# Antibody contacts on a Vagococcus DUF2922 domain-containing protein

A phenylalanine on a target helix sat at the centre of this site, with hydrophobic residues beside it and glutamates farther along the chain. The target was a DUF2922 domain-containing protein from Vagococcus, and the binder was an antibody Fv. All structures were modelled, and the binding effects estimated from them were not tested experimentally.

Target sequence: MKLLKMYFFNEDGQPTSIIPRIEHKNLTAEQVRLFMEQLIELELFYHKGQQKFATIDKAKYVDTKVTHLF

Starting Fv: VH: EVQLQQSGPELVKPGASVKISCKASGYDFTKGAINWVKQSHGKSLEWIGDIRTRTDETSYNQKFKARATLTVDKSSSTAYMELRSLTSEDSAVYYCVKLLRNPLRFRIDFVWGTGTTVTVSS VL: DIVMTQSPASLAVSLGQRATISCRASKSNVGNRAILAHWYQQKPGQPPKLLIYLNSLLQSGVPVRFSGSGSGTDFTLNIHPVEEEDVATYYCQHTLVRPWTFGSGTKLEIK

Numbering is sequential along each chain. Binder residues carry VH or VL, and unprefixed residues belong to the target. Each variant was made from the baseline, the best design up to that point.

## The Gln31 edge and the Phe35 pocket

VL p.Ser56Met replaced a serine hydrogen-bonded to Gln31. Predicted affinity was reduced. The complex could not be placed reliably, so loss of the small polar contact was only a possible cause.

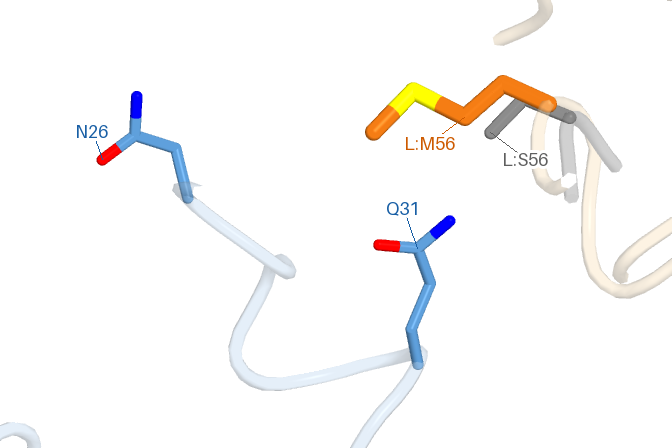
VL p.Ser56Met, with the old side chain in gray, the new one in orange, and target Asn26 and Gln31 in blue. Each close-up shows one of several predicted models, with close polar atoms joined by dashes; the text counts only contacts that most of the models share.

VH p.Phe106Trp enlarged a CDR-H3 ring nestled among Leu4, Met6, Pro20, Ile22, Leu27, Val32 and Phe35. The computed call on binding was strongly unfavorable. No dependable pose emerged, perhaps because the indole was too large for this pocket.

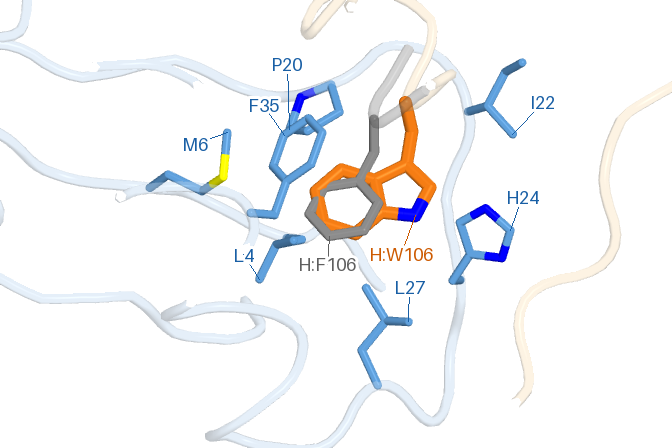
VH p.Phe106Trp with target Leu4, Met6, Ile22 and Phe35.

VH p.Ala33Tyr + VH p.Leu104Gln changed an alanine that grazed Leu42 and a leucine whose backbone bonded to that of Arg21. The pair was predicted to raise binding and became the baseline. VH Tyr33 rested against Leu42, while VH Gln104 kept the backbone bond. Salt bridges also rearranged: VH Arg52 reached Glu43, and VL Arg33 replaced VL Arg98 at Glu41. Better coverage of Leu42 may have helped, but neither substitution was tested alone.

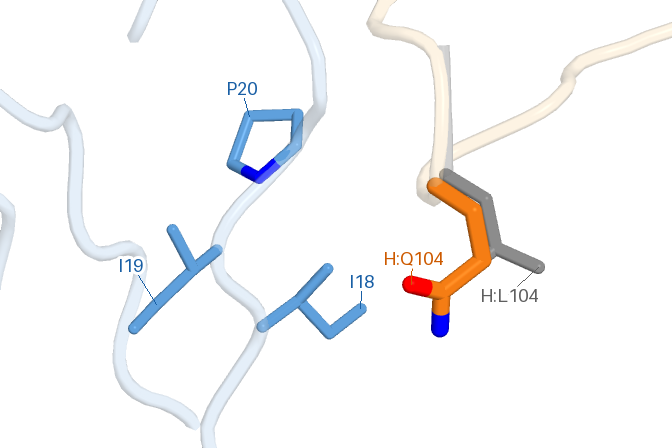
VH p.Leu104Gln with target Ile18, Ile19 and Pro20.

## Leu42 and its surroundings

VH p.Tyr33Ala + VL p.Leu58Phe + VL p.Leu96Tyr removed the ring on Leu42 and changed two leucines, the first brushing Lys25 and the second Leu34 and Gln38. Modelled affinity fell. The Fv adopted a different pose, with VL Tyr96 against Phe9 and Pro15, which obscured the individual effects.

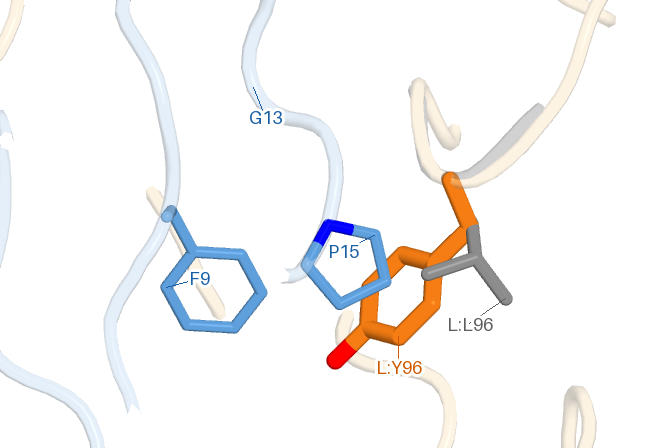
VL p.Leu96Tyr with target Phe9, Gly13 and Pro15, the baseline overlaid on the variant's pose.

VH p.Leu99Lys put a charge where leucine had leaned on Leu42. The predicted effect on binding was strongly unfavorable. No reliable pose was obtained, but partly burying an amine beside a hydrophobic residue was plausibly costly.

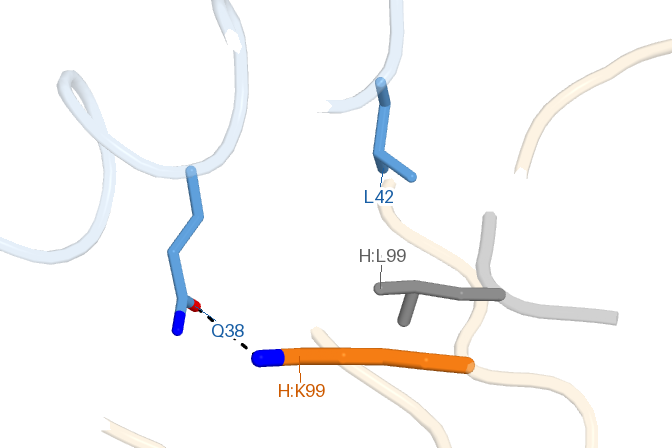
VH p.Leu99Lys with target Gln38 and Leu42.

VH p.Asn102Ala shortened a residue in marginal contact with Phe35. Introducing it was predicted to lower binding. Alanine made the same faint contact, so the interface offered no explanation.

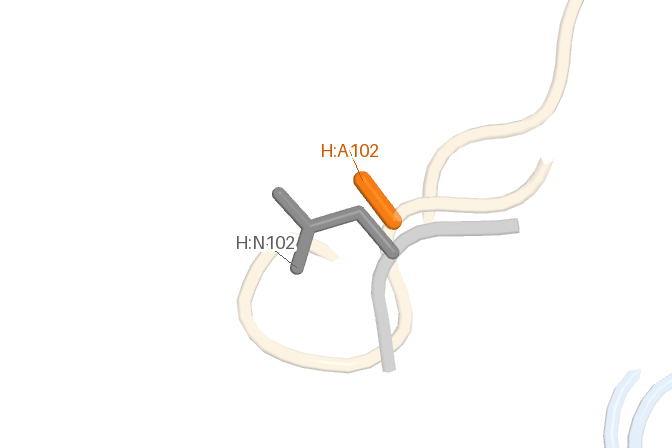
VH p.Asn102Ala, with no target residue near enough to draw.

VH p.Tyr33Glu + VH p.Arg52Lys + VL p.Thr95Arg altered, respectively, the ring on Leu42, a salt bridge to Glu43 and a residue bonded through its backbone to Gln38. Predicted affinity dropped sharply. The model settled on no trustworthy arrangement. A glutamate near the acidic patch or a bulky arginine near Gln38 could have been responsible.

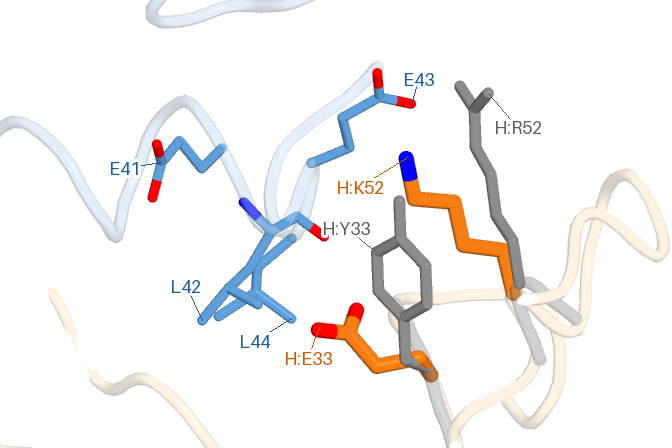
VH p.Tyr33Glu + VH p.Arg52Lys, overlaid on the baseline pose, with target Glu41, Leu42, Glu43 and Leu44.

VH p.Thr30Asn + VH p.Tyr33Arg + VH p.Arg54Lys changed a threonine without lasting contacts, the tyrosine on Leu42, and an arginine that bridged to Glu43 and lay against Tyr46. The computed call was unfavorable. VH Arg33 paired with Glu43, but VH Asn30 and VH Lys54 held no persistent contacts. The new bridge apparently did not repay the lost interactions.

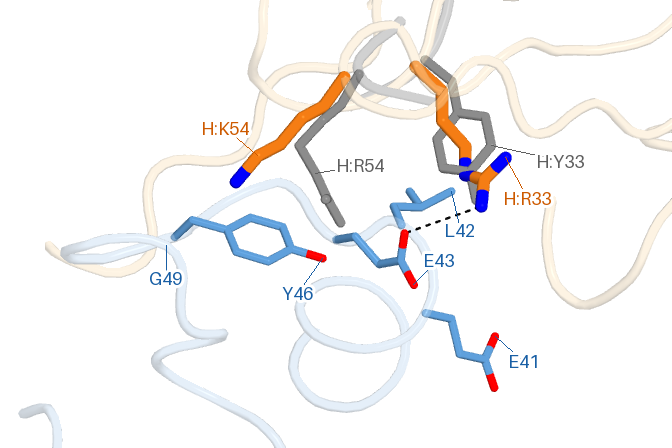
VH p.Tyr33Arg + VH p.Arg54Lys with target Leu42, Glu43 and Tyr46.

## The pocket around VH Phe106

VH p.Phe106Tyr added a hydroxyl to the ring enclosed by Leu4, Met6, Phe35 and their neighbours. It was expected to lower binding greatly. The pose was unresolved, although a hydroxyl would probably lack a partner in such a nonpolar pocket.

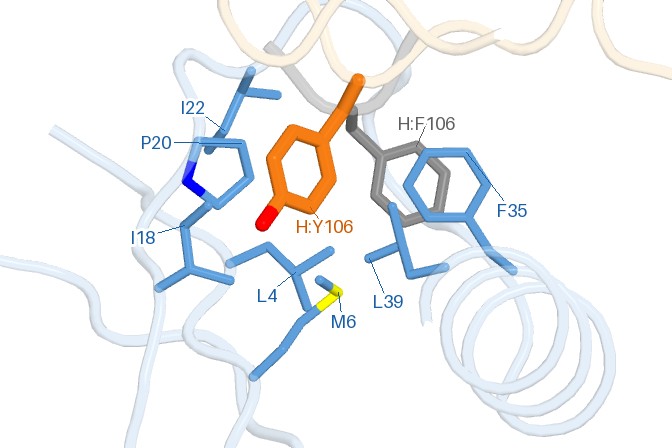
VH p.Phe106Tyr with target Leu4, Met6, Pro20 and Phe35.

VH p.Phe106Leu exchanged the same pocket-filling ring for a smaller aliphatic group. Modelled affinity was reduced. Leucine reached only Ile22, Leu27 and Phe35, and the pose shifted. VH Arg101 gained contacts with Glu41 and Leu42, but VH Tyr33 left Leu42, and VH Arg52 and VH Arg54 lost their bridges to Glu43. Leucine seemed to have suitable chemistry but too little volume.

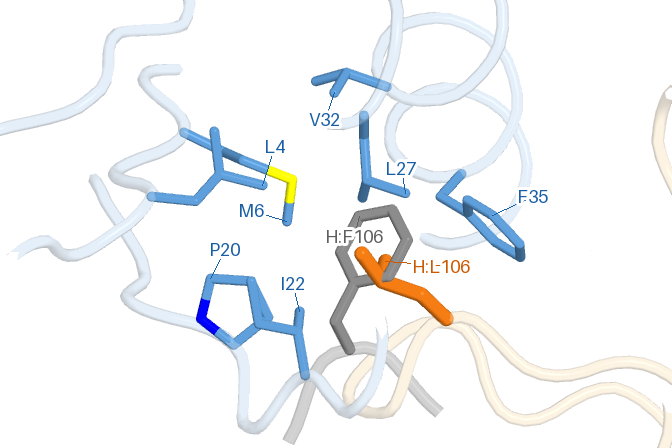
VH p.Phe106Leu with target Leu4, Met6, Ile22, Leu27 and Phe35.

## The helix end and the Glu43 loop

VH p.Arg52Lys, this time alone, changed one of the cations paired with Glu43. The predicted effect on binding was strongly favorable, and the variant became the baseline. Lysine kept the salt bridge and also lay against Glu43, while VH Arg101 gained contact with Leu42. The slimmer side chain may have allowed a closer fit. This suggested that the earlier triple containing it had suffered from its other substitutions.

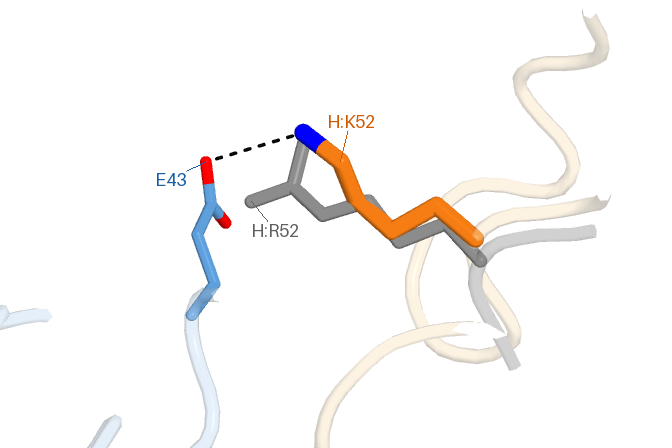
VH p.Arg52Lys with target Glu43.

VH p.Tyr33Trp + VH p.Leu99Lys replaced two residues covering Leu42. Introducing them was predicted to lower binding substantially. VH Trp33 turned to Glu41 and bonded to its backbone, while VH Lys99 bridged to Glu41 and still touched Leu42. As with the lone lysine substitution, charge beside Leu42 was a likely liability, even with a salt bridge available.

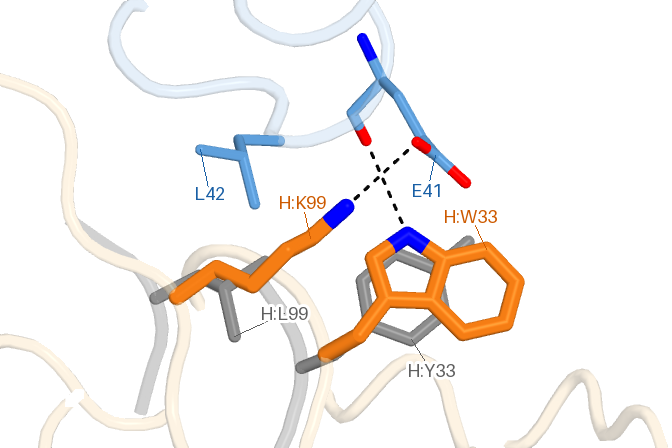
VH p.Tyr33Trp + VH p.Leu99Lys with target Glu41 and Leu42.

VH p.Gly32Leu + VH p.Ile108Ser changed a glycine sharing a backbone hydrogen bond with Glu43 and an isoleucine resting on Phe35. Computed affinity was greatly reduced. Neither new residue held on to the target, and VH Lys31 lost its contacts with Leu44 and Tyr46. Leucine may have disturbed the close approach of CDR-H1, while serine probably left Phe35 less covered.

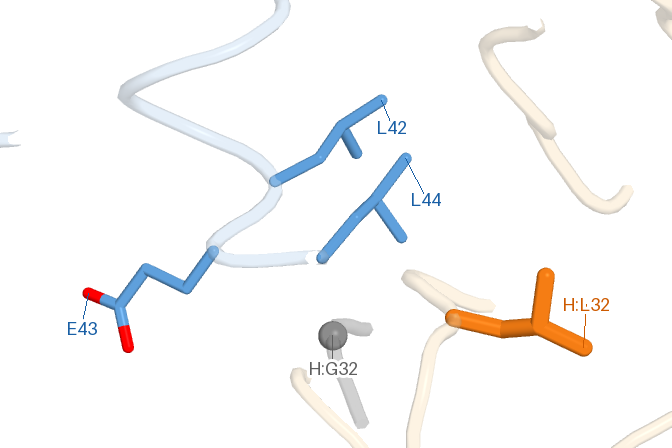
VH p.Gly32Leu with target Leu42, Glu43 and Leu44.

VH p.Leu99Met swapped the branched side chain on Leu42 for a linear one. The computed call was strongly unfavorable. Methionine only skimmed Gln38 and Leu42, and packing was lost between VH Lys52 and Glu43 and between VH Arg101 and Leu42. In this background, leucine's shape seemed to support the neighbouring contacts.

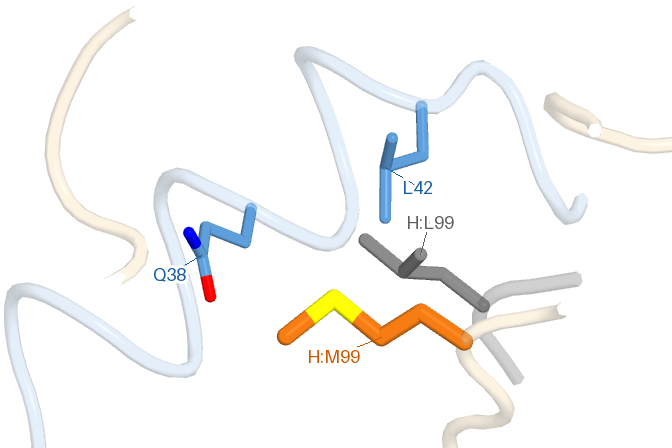
VH p.Leu99Met with target Gln38 and Leu42.

## The helix face and its flanks

VH p.Leu99Met + VH p.Arg101Ile + VL p.Ala34Pro changed the leucine on Leu42, an arginine lying across the helix, and an alanine on Glu30. The arginine had touched Phe35, Leu39, Leu42 and Leu44 and hydrogen-bonded to Gln38. The combination was predicted to raise binding and was carried forward as the baseline.

VH Met99 now lay against Gln38, VH Ile101 covered Phe35, Gln38, Leu39 and Leu42, and VL Pro34 touched Glu30 and target Arg33. VH Tyr33 also gained a hydrogen bond to Glu41. Isoleucine plausibly suited this largely hydrophobic face. Since methionine alone had been costly, one or both partners apparently compensated for it or changed its fit.

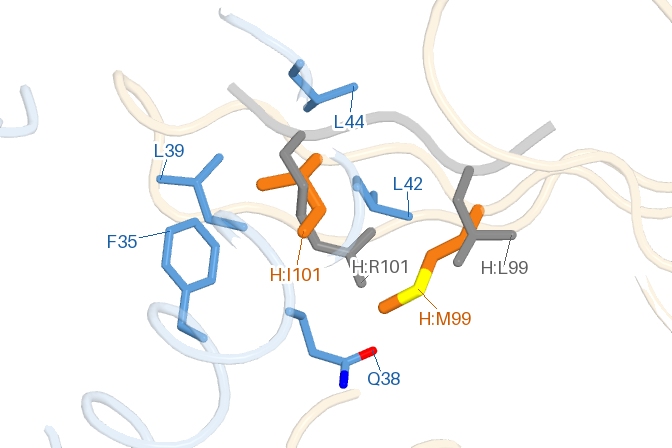
VH p.Leu99Met + VH p.Arg101Ile with target Phe35, Gln38, Leu39 and Leu42.

VL p.Ser56Tyr + VL p.Leu96Lys replaced the serine bonded to Gln31 and a leucine against Leu34. Predicted affinity decreased. VL Tyr56 bonded to Gln31 and the Asn26 backbone, and VL Lys96 bridged to Glu37. These gains may have been outweighed by lost packing on Leu34 and by VL Arg33 approaching the like-charged target Arg33.

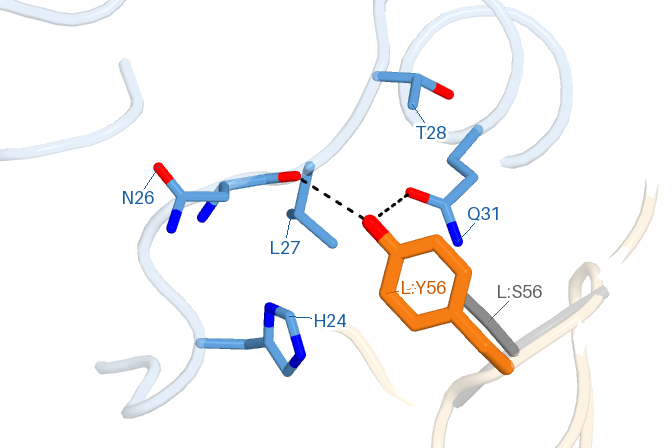
VL p.Ser56Tyr with target His24, Asn26, Leu27 and Gln31.

VH p.Tyr33Lys + VH p.Pro103Val + VL p.Leu36Ala changed the tyrosine on Glu41 and Leu42, a proline against Ile18, Leu39 and Phe45, and a leucine spanning Glu30, Gln31 and Leu34. The computed call was about neutral, and the baseline was retained. VH Lys33 bridged to Glu41 and Glu43, VH Val103 touched Ile18 and Phe35, and VL Ala36 kept only Leu34. New polar contacts may have offset the reduced packing and a lost bridge from VH Arg54 to Glu43.

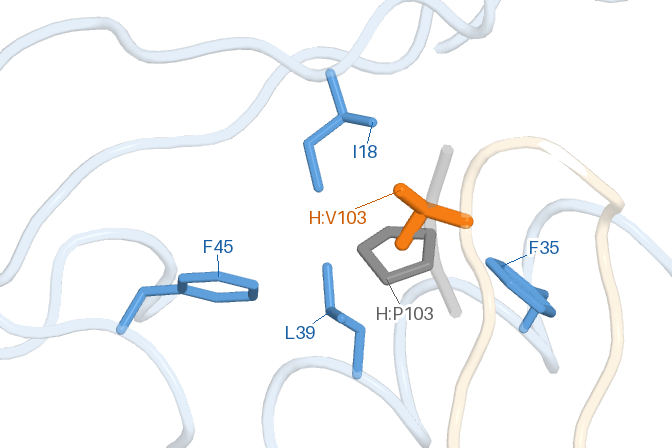
VH p.Pro103Val with target Ile18, Phe35, Leu39 and Phe45.

## The whole interface

The best design carried VH p.Ala33Tyr + VH p.Arg52Lys + VH p.Leu99Met + VH p.Arg101Ile + VH p.Leu104Gln + VL p.Ala34Pro. It was predicted to bind far better than the starting Fv, and its interface was modelled with confidence.

Final Fv: VH: EVQLQQSGPELVKPGASVKISCKASGYDFTKGYINWVKQSHGKSLEWIGDIKTRTDETSYNQKFKARATLTVDKSSSTAYMELRSLTSEDSAVYYCVKMLINPQRFRIDFVWGTGTTVTVSS VL: DIVMTQSPASLAVSLGQRATISCRASKSNVGNRPILAHWYQQKPGQPPKLLIYLNSLLQSGVPVRFSGSGSGTDFTLNIHPVEEEDVATYYCQHTLVRPWTFGSGTKLEIK

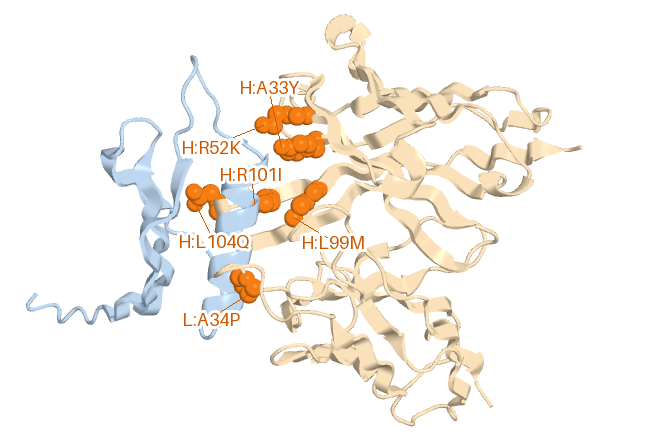
The final complex, with the target in pale blue, the binder in pale orange, and side chains differing from the start as orange spheres.

The predictions favored a closely fitted hydrophobic centre. Phenylalanine at VH 106 suited its pocket better than a larger, smaller or more polar residue. Around it, VH Ile101, VH Pro103 and VH Ile108 covered the patch containing Phe35 and Leu39. VH 99 favored a nonpolar side chain, with methionine succeeding only alongside VH Ile101 and VL Pro34.

At the acidic end, the clearest preference was lysine at VH 52 against Glu43. The favored design also had glycine at VH 32, tyrosine at VH 33 and arginine at VH 54, although these were varied only in combinations. Along the helix, it kept a small hydrogen-bonding serine at VL 56 and leucines at VL 36 and VL 96 against Leu34. The models argued against replacing VH Phe106, placing lysine at VH 99 or trimming VH Asn102, and exchanging hydrophobic packing for extra salt bridges brought no predicted gain.